Interviewer: The target is the biotin carboxyl carrier protein of acetyl-CoA carboxylase from Actinomycetes: MCAPMIGTFYHAPEPGAPPYVSVGDTITPGQPIGILEVMKMMSPVEADVAGRVVEILAADGTAVEFQQRLIAVEPA

The starting antibody Fv, numbered sequentially along each chain, is: VH: QVQLQESGGGLVNLGGSMTLSCVASGFYFGLYFMSWVRQTPEKTLELVAAITGIRGEIYYPDTLKGRVTISRDNAKKTLYLQMSSLNFEDTALYYCARLDIAEMAFSYWGQGTTVTVSS VL: DIELTQSPPSLPVSLGDQVSISCRSSQSLLHSNGFTYLHWYLQKPGQSPKLVIYKVSNRLSGVPDRFSGSGSGTDFTLKISRVAAEDLGLYFCSQTVQLLPTFGSGTKLEIK

Backbone model:
Amino acid sequence: MCAPMIGTFYHAPEPGAPPYVSVGDTITPGQPIGILEVMKMMSPVEADVAGRVVEILAADGTAVEFQQRLIAVEPA
Amino acid sequence: QVQLQESGGGLVNLGGSMTLSCVASGFYFGLYFMSWVRQTPEKTLELVAAITGIRGEIYYPDTLKGRVTISRDNAKKTLYLQMSSLNFEDTALYYCARLDIAEMAFSYWGQGTTVTVSS
Amino acid sequence: DIELTQSPPSLPVSLGDQVSISCRSSQSLLHSNGFTYLHWYLQKPGQSPKLVIYKVSNRLSGVPDRFSGSGSGTDFTLKISRVAAEDLGLYFCSQTVQLLPTFGSGTKLEIK
């Protein structure tokens, strides 16, 4: 799962809220896995595959580059 | 399927008010940057109002400030546009549109609802 | 606000022609993050606008490779090689470098 645009990656919709996904979660296509802030616009990053989250590669609140890996998913 | 359906258009009197609705489905509505964009009879596209996802920050063009209001009801997955003091230049086809960050562009548009201002 | 001026406003063509549409902005559309936020939409008769090209030169999935975008800074071009009937309609450029997006004046591609 890679960043669709350069921006700041967040694990949850706001500080203190539960993260969208954690290691071990099963995810489905279209499911939000995080938030990307681009030029003050916040938008979901949605899963493009079904599977199990094996690692969260991008830290909460950190800058990410275009196509940087965000989470590792073991396909179903 | 992402779907956007506008409603609430029609004939309105000069100086009157209107409220348009856009019902959204197939996506997590409250997370997305949403806009009202209108197309005049001359086919010019104009942004009328925008609202960001999550934080709900609102943007209006200077020429419309004071007489337009964008709002959203995330429980109903509905975007609203209220306009007052309508004049003839408000006659247009009003679209609801969703901005996607991968493109940084409006990737999804509704079919539009027509507002006609008459005297 | 950023103004976008398209030329020509009307472009009569024969099928198979190669055509170019110009979009000029009042300000650079290059953002400090290194991306240029200039996009192209096609509105076919009776339809809503549809995104064709985003960020200058990227074709949206399903858009034929006869469409190409180019340009930088303030000057941009959409080129269509071998115009097909399905390419006819109204073309708009648009910018999202600022949070108040704006649209170009439009170019109508029509059969002569």
């Amino acid at each position: 799962m890679c960043a669709p645009m350069i921006g700041t990656f967040y694990h949850a919709p706001e500080p203190g809220a539960p993260p969208y996904v954690s290691v071990g979660d099963t995810i489905t296509p279209g499911q939000p896995i995080g938030i990307l802030e681009v030029m003050k616009m916040m938008s979901p990053v949605e899963a493009d595959v079904a599977g199990r989250v094996v690692e969260i590669l991008a830290a909460d609140g950190t800058a990410v580059e275009f196509q940087q890996r965000l989470i590792a998913v073991e396909p179903a | 399927q992402v779907q956007l359906q506008e409603s609430g258009g029609g004939l309105v009197n000069l100086g009157g008010s209107m409220t348009l609705s856009c019902v959204a489905s197939g996506f997590y509505f409250g997370l997305y940057f949403m806009s009202w964009v209108r197309q005049t009879p001359e086919k010019t596209l104009e942004l009328v109002a925008a609202i960001t996802g999550i934080r709900g920050e609102i943007y209006y063009p200077d020429t419309l400030k004071g007489r337009v209001t964008i709002s959203r009801d995330n429980a109903k997955k509905t975007l609203y546009l209220q306009m007052s003091s309508l004049n003839f230049e408000d006659t247009a086809l009003y679209y609801c549109a969703r901005l996607d960050i991968a493109e940084m562009a409006f990737s999804y548009w509704g079919q539009g609802t027509t507002v006609t201002v008459s005297s | 606000d950023i103004e976008l001026t398209q030329s020509p406003p009307s472009l009569p063509v024969s099928l198979g022609d190669q055509v170019s549409i110009s979009c000029r902005s009042s300000q650079s559309l290059l953002h400090s993050n290194g991306f240029t936020y200039l996009h192209w939409y096609l509105q076919k008769p009776g339809q809503s606008p549809k995104l064709v090209i985003y960020k200058v030169s990227n074709r949206l999935s399903g858009v034929p490779d006869r469409f190409s975008g180019s340009g930088s800074g303030t000057d941009f071009t959409l080129k269509i090689s071998r115009v097909a009937a399905e390419d006819l309609g109204l073309y708009f450029c648009s910018q999202t470098v600022q949070l108040l997006p704006t649209f170009g004046s439009g170019t109508k591609l029509e059969i002569k």

Designer: Every structure and every effect on binding here is a computational prediction, not a measurement.

Interviewer: With H: and L: marking the binder's heavy and light chains, and target residues unprefixed, does H:I101→V hold the target as well as before?

Designer: Yes, about as well, by prediction. In CDR-H3, isoleucine rests against L36, V38 and S43. The smaller valine keeps those, adds M41 and M42, and makes a backbone hydrogen bond to S43. H:Y32 picks up S43 and H:A102 picks up P4, while H:R55 stops packing against M42. The added contacts bring no clear benefit, so the starting design remains our reference, the best so far.

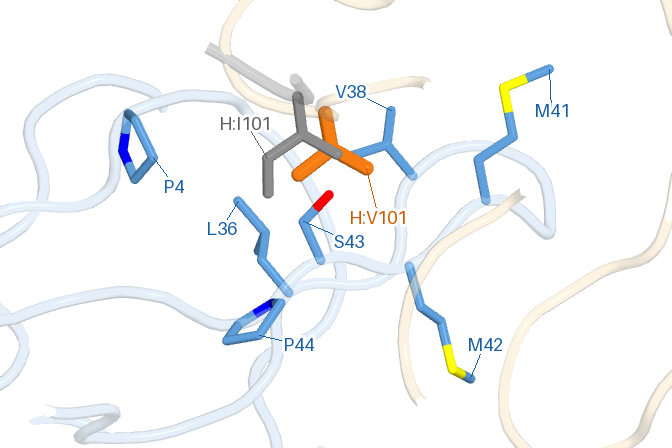
H:I101→V, old side chain gray and new orange, with target residues including L36, V38 and S43 in blue. In every panel, a dashed line is a polar contact in that particular model; a bond that most other predictions lack is treated as absent in the text.

Interviewer: What would you expect H:Y32→L to do to binding?

Designer: Probably weaken it. This CDR-H1 tyrosine lies against P44 and hydrogen-bonds to E46. The mutant cannot be placed reliably, but leucine may be a poor substitute for a flat aromatic ring against proline.

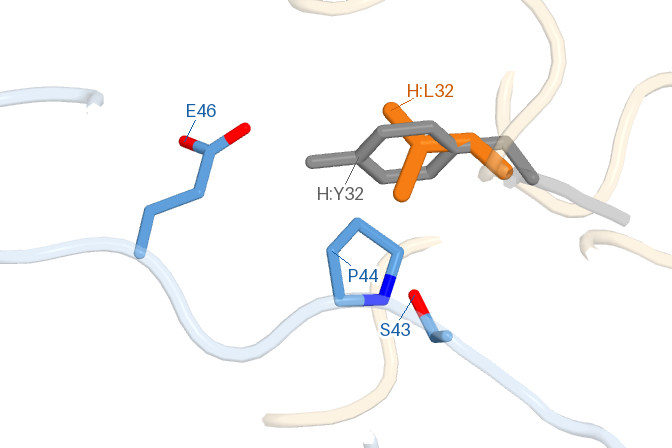
H:Y32→L beside target S43, P44 and E46.

Interviewer: True or false: H:I54→W/H:L99→Y/H:I101→Q makes a weaker binder.

Designer: True, it is predicted to be far weaker. In the reference, H:I54 in CDR-H2 touches I35 and M42, H:L99 in CDR-H3 touches M41, and H:I101 meets L36, V38 and S43. Larger rings and a polar amide could crowd or mismatch this greasy surface, though there is no dependable structure and no way to divide the blame.

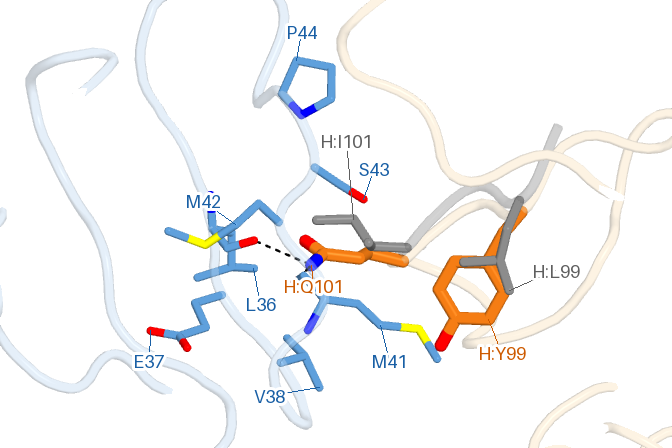
H:L99→Y and H:I101→Q near target L36, V38, M41 and S43.

Interviewer: Is H:I54→Y/L:N33→D/L:L99→R a gain or a loss?

Designer: A predicted loss, with the binding geometry unresolved. The original residues all meet nonpolar partners: H:I54 has I35 and M42, L:N33 in CDR-L1 has I6, and L:L99 in CDR-L3 has M41. Putting charges there may be costly, although the tyrosine could also contribute.

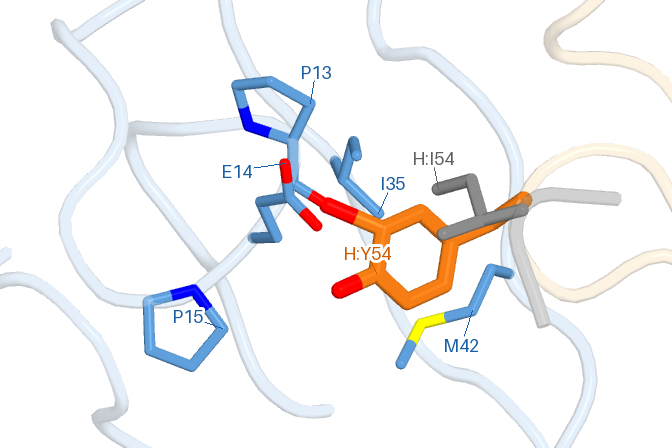
H:I54→Y with target P13, E14, P15, I35 and M42.

Interviewer: After H:G53→W/L:F35→W/L:Y37→D, does the binder attach better?

Designer: No, it is computed to attach far less well, and its position is uncertain. H:G53 originally just grazes M42, while the CDR-L1 rings L:F35 and L:Y37 together cover M5, I6, M39 and F66. Either tryptophan might be too large, or aspartate might be poorly tolerated between methionines.

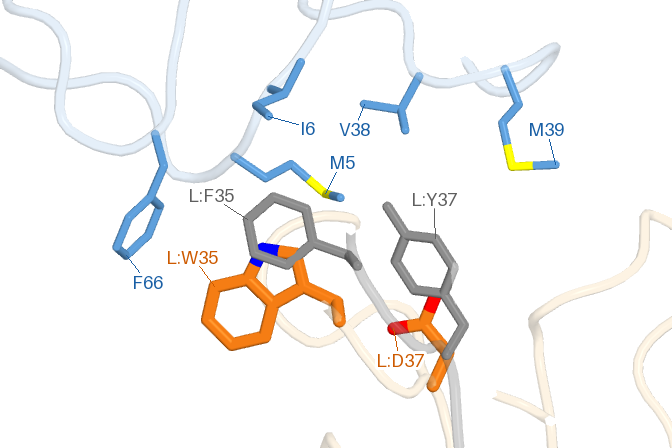
L:F35→W and L:Y37→D facing target M5, I6, M39 and F66.

Interviewer: Could H:Y28→W/H:I101→G/L:V97→T boost affinity?

Designer: No, it is expected to reduce it. In the reference, H:Y28 leans on P32 and L:V97 brushes M39. Glycine removes the side chain that meets L36 and V38 and may loosen CDR-H3, but with simultaneous substitutions and no trustworthy model, that is only a guess.

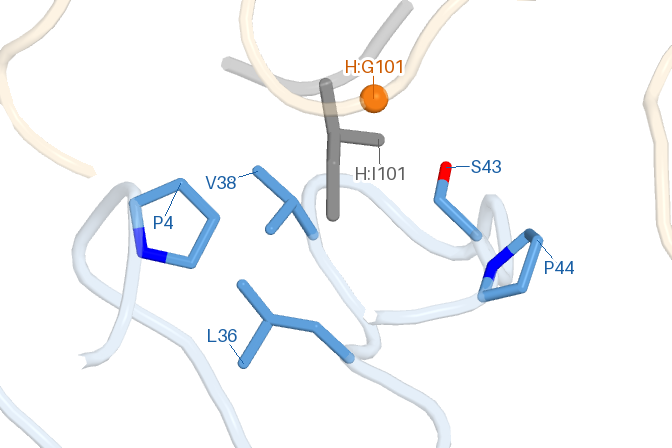
H:I101→G near target L36, V38 and S43.

Interviewer: Does H:M104→K still hold on as well?

Designer: No, its predicted hold is far weaker. This CDR-H3 methionine nestles among M5, V38, M39 and M41. No clear arrangement emerges for lysine, which presumably would have to bury a charge in that hydrophobic cluster.

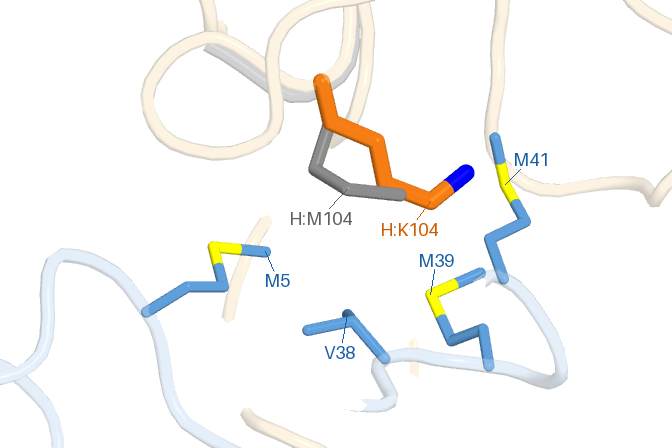
H:M104→K among target M5, V38, M39 and M41.

Interviewer: What should L:F35→Y do to binding, if anything?

Designer: Probably nothing, according to the prediction. Tyrosine keeps the ring's contacts with M5 and I6 but loses F66, and H:I54 loses M42. Those losses appear tolerable, and the starting design is still the reference.

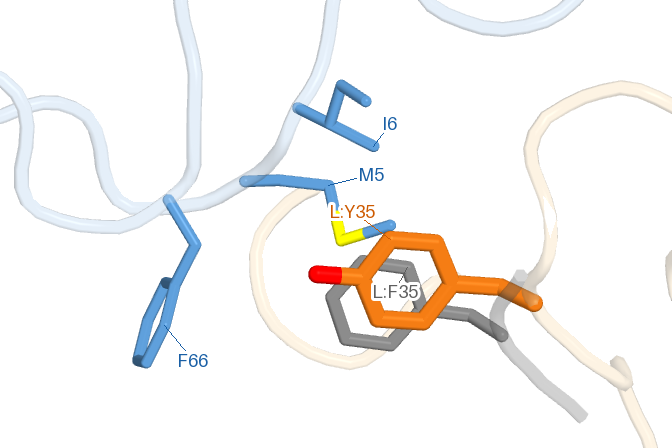
L:F35→Y beside target M5, I6 and F66.

Interviewer: True or false: H:I101→L weakens binding.

Designer: True, and the computed drop is large, with no reliable placement. Leucine is as big and about as greasy as isoleucine, but branches one carbon farther from the backbone. Since valine is tolerated, the space by L36, V38 and S43 seems to favor branching at the beta carbon.

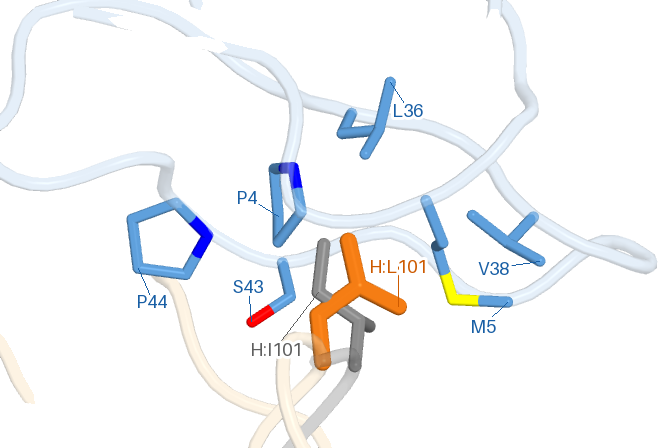
H:I101→L with target L36, V38 and S43.

Interviewer: Would you call H:L31→I a gain or a loss?

Designer: A loss, as modelled. This CDR-H1 leucine sits against P32 and P44. Isoleucine may distribute the same bulk awkwardly, but the mutant's structure is too uncertain for contacts to explain the result.

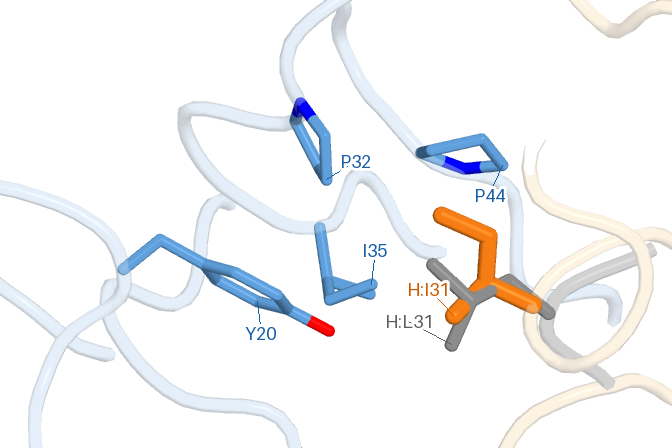
H:L31→I near target Y20, P32, I35 and P44.

Interviewer: Does the binder attach better after H:I54→H/H:I101→V/L:Y37→F?

Designer: Yes, it is predicted to, and this mutant becomes the reference. Histidine keeps M42, trades I35 for E14 and hydrogen-bonds to the backbone of P13. Valine again adds M41, M42 and the backbone bond to S43, with the same shifts at H:Y32, H:A102 and H:R55. Phenylalanine retains M5 and M39 without the hydroxyl. Valine alone is neutral, so the gain probably involves one or both of the other substitutions, perhaps in combination with it.

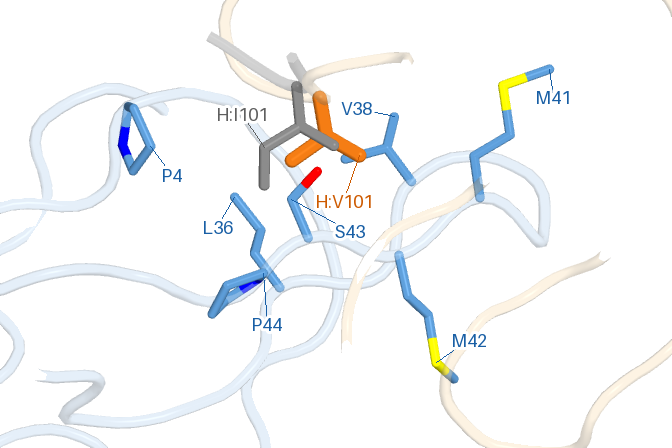
H:I101→V amid target P4, L36, V38, M41, M42 and S43.

Interviewer: Could adding H:L31→V boost affinity?

Designer: Yes, a boost is expected, and valine is carried forward. In the current reference, leucine touches Y20, I35 and P44. Valine keeps I35 and P44 but gives up Y20, and L:L99 loses M41. Lost contacts hardly explain a gain. Given the isoleucine result, smaller size may be what helps.

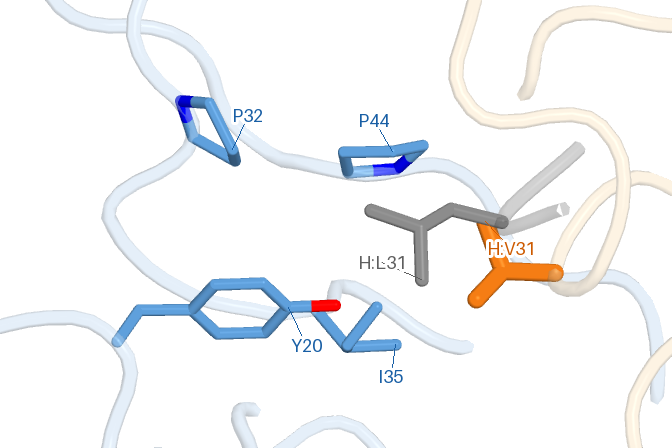
H:L31→V beside target Y20, P32, I35 and P44.

Interviewer: Does H:Y59→I hold the target as well as that reference?

Designer: Yes, and even better in the prediction, so it is kept. The CDR-H2 tyrosine only skims K40, and isoleucine has no lasting target contact. Elsewhere, H:T52 and the backbone of H:F33 gain hydrogen bonds to the backbone of M42, and H:L99 gains a backbone bond to S43. The bond from H:H54 to P13 and a salt bridge from H:E57 to K40 disappear. The benefit looks indirect, perhaps letting the loops settle against the target's strand.

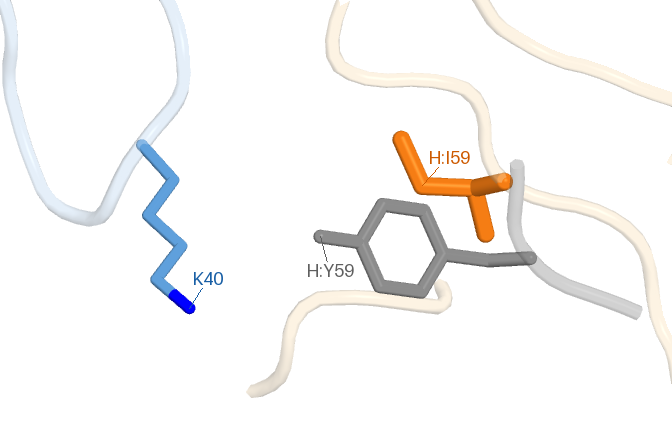
H:Y59→I with target K40.

Interviewer: What would you expect from H:Y32→W?

Designer: Stronger predicted binding, and it joins the reference. Tryptophan lies against S43 and P44 as tyrosine does, but lacks the hydrogen bond to E46. Together with the leucine result, this suggests that a broad aromatic face matters more here than that bond.

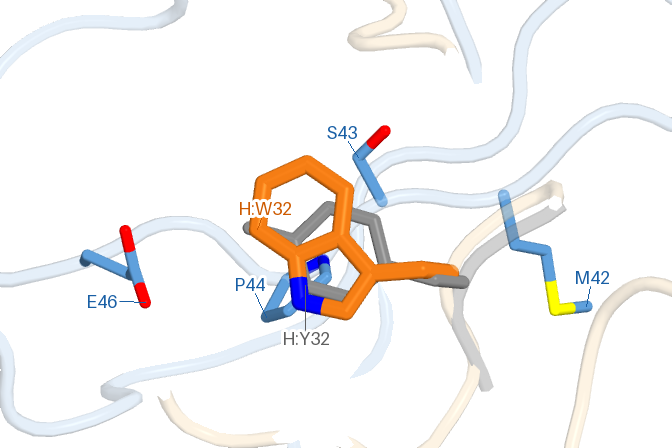
H:Y32→W near target M42, S43, P44 and E46.

Interviewer: True or false: H:F27→M/H:D100→F/L:F35→V makes a weaker binder.

Designer: True, far weaker as computed, with no credible bound structure. In the reference, H:F27 and H:D100 make only glancing contact with E46 and S43 respectively, whereas L:F35 covers M5, I6 and F66. Valine may be too short for that patch, though the heavy-chain substitutions could also disturb their loops.

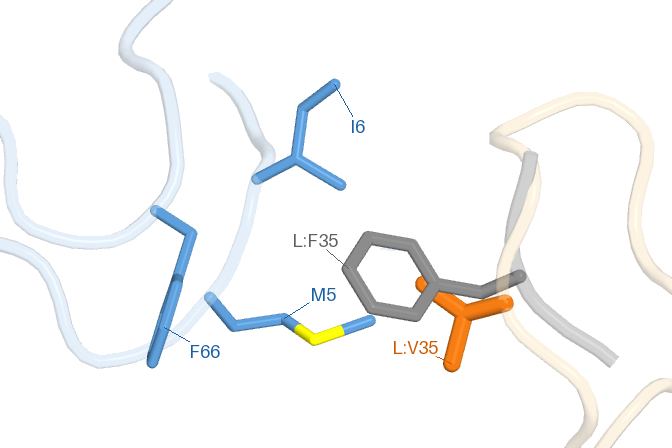
L:F35→V facing target M5, I6 and F66.

Interviewer: Which design is best overall?

Designer: The one carrying H:L31→V/H:Y32→W/H:I54→H/H:Y59→I/H:I101→V/L:Y37→F. Its interface is confidently modelled, and it is predicted to bind far better than the start: VH: QVQLQESGGGLVNLGGSMTLSCVASGFYFGVWFMSWVRQTPEKTLELVAAITGHRGEIIYPDTLKGRVTISRDNAKKTLYLQMSSLNFEDTALYYCARLDVAEMAFSYWGQGTTVTVSS VL: DIELTQSPPSLPVSLGDQVSISCRSSQSLLHSNGFTFLHWYLQKPGQSPKLVIYKVSNRLSGVPDRFSGSGSGTDFTLKISRVAAEDLGLYFCSQTVQLLPTFGSGTKLEIK

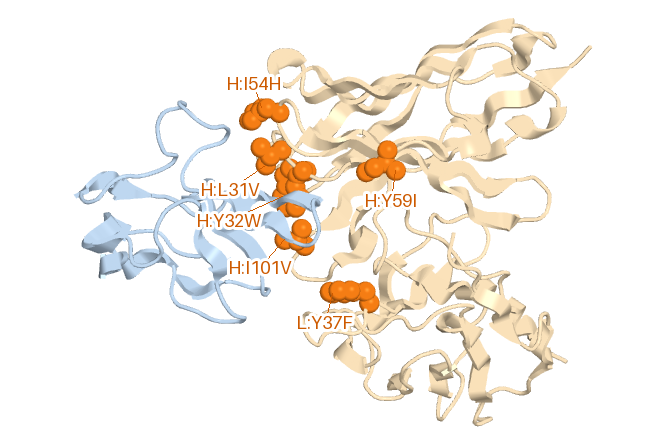
The final complex, target pale blue and binder pale orange, with side chains that differ from the start as orange spheres.

Interviewer: What does this target want from a binder?

Designer: The predictions favor closely fitted hydrophobic side chains over its methionine-rich surface, supported by backbone hydrogen bonds at M42 and S43. At the center, they favor beta-branched valine or isoleucine at H:101 and methionine at H:104, with H:F33 and H:L99 against M41. Aromatic rings at L:35 and L:37 cover M5, I6, M39 and F66. Around P44, the preference is for a small valine at H:31 and a large aromatic at H:32. At the edge, isoleucine does better than tyrosine at H:59 without steadily touching the target.

The predictions argue against lysine at H:104, leucine at H:101 or H:32, and isoleucine at H:31. Less certainly, because those substitutions come in groups, they also disfavor new charges against the nonpolar patches and several bulky replacements at once. Shape seems to count as much as hydrophobicity, since even exchanging leucine and isoleucine can lower predicted binding.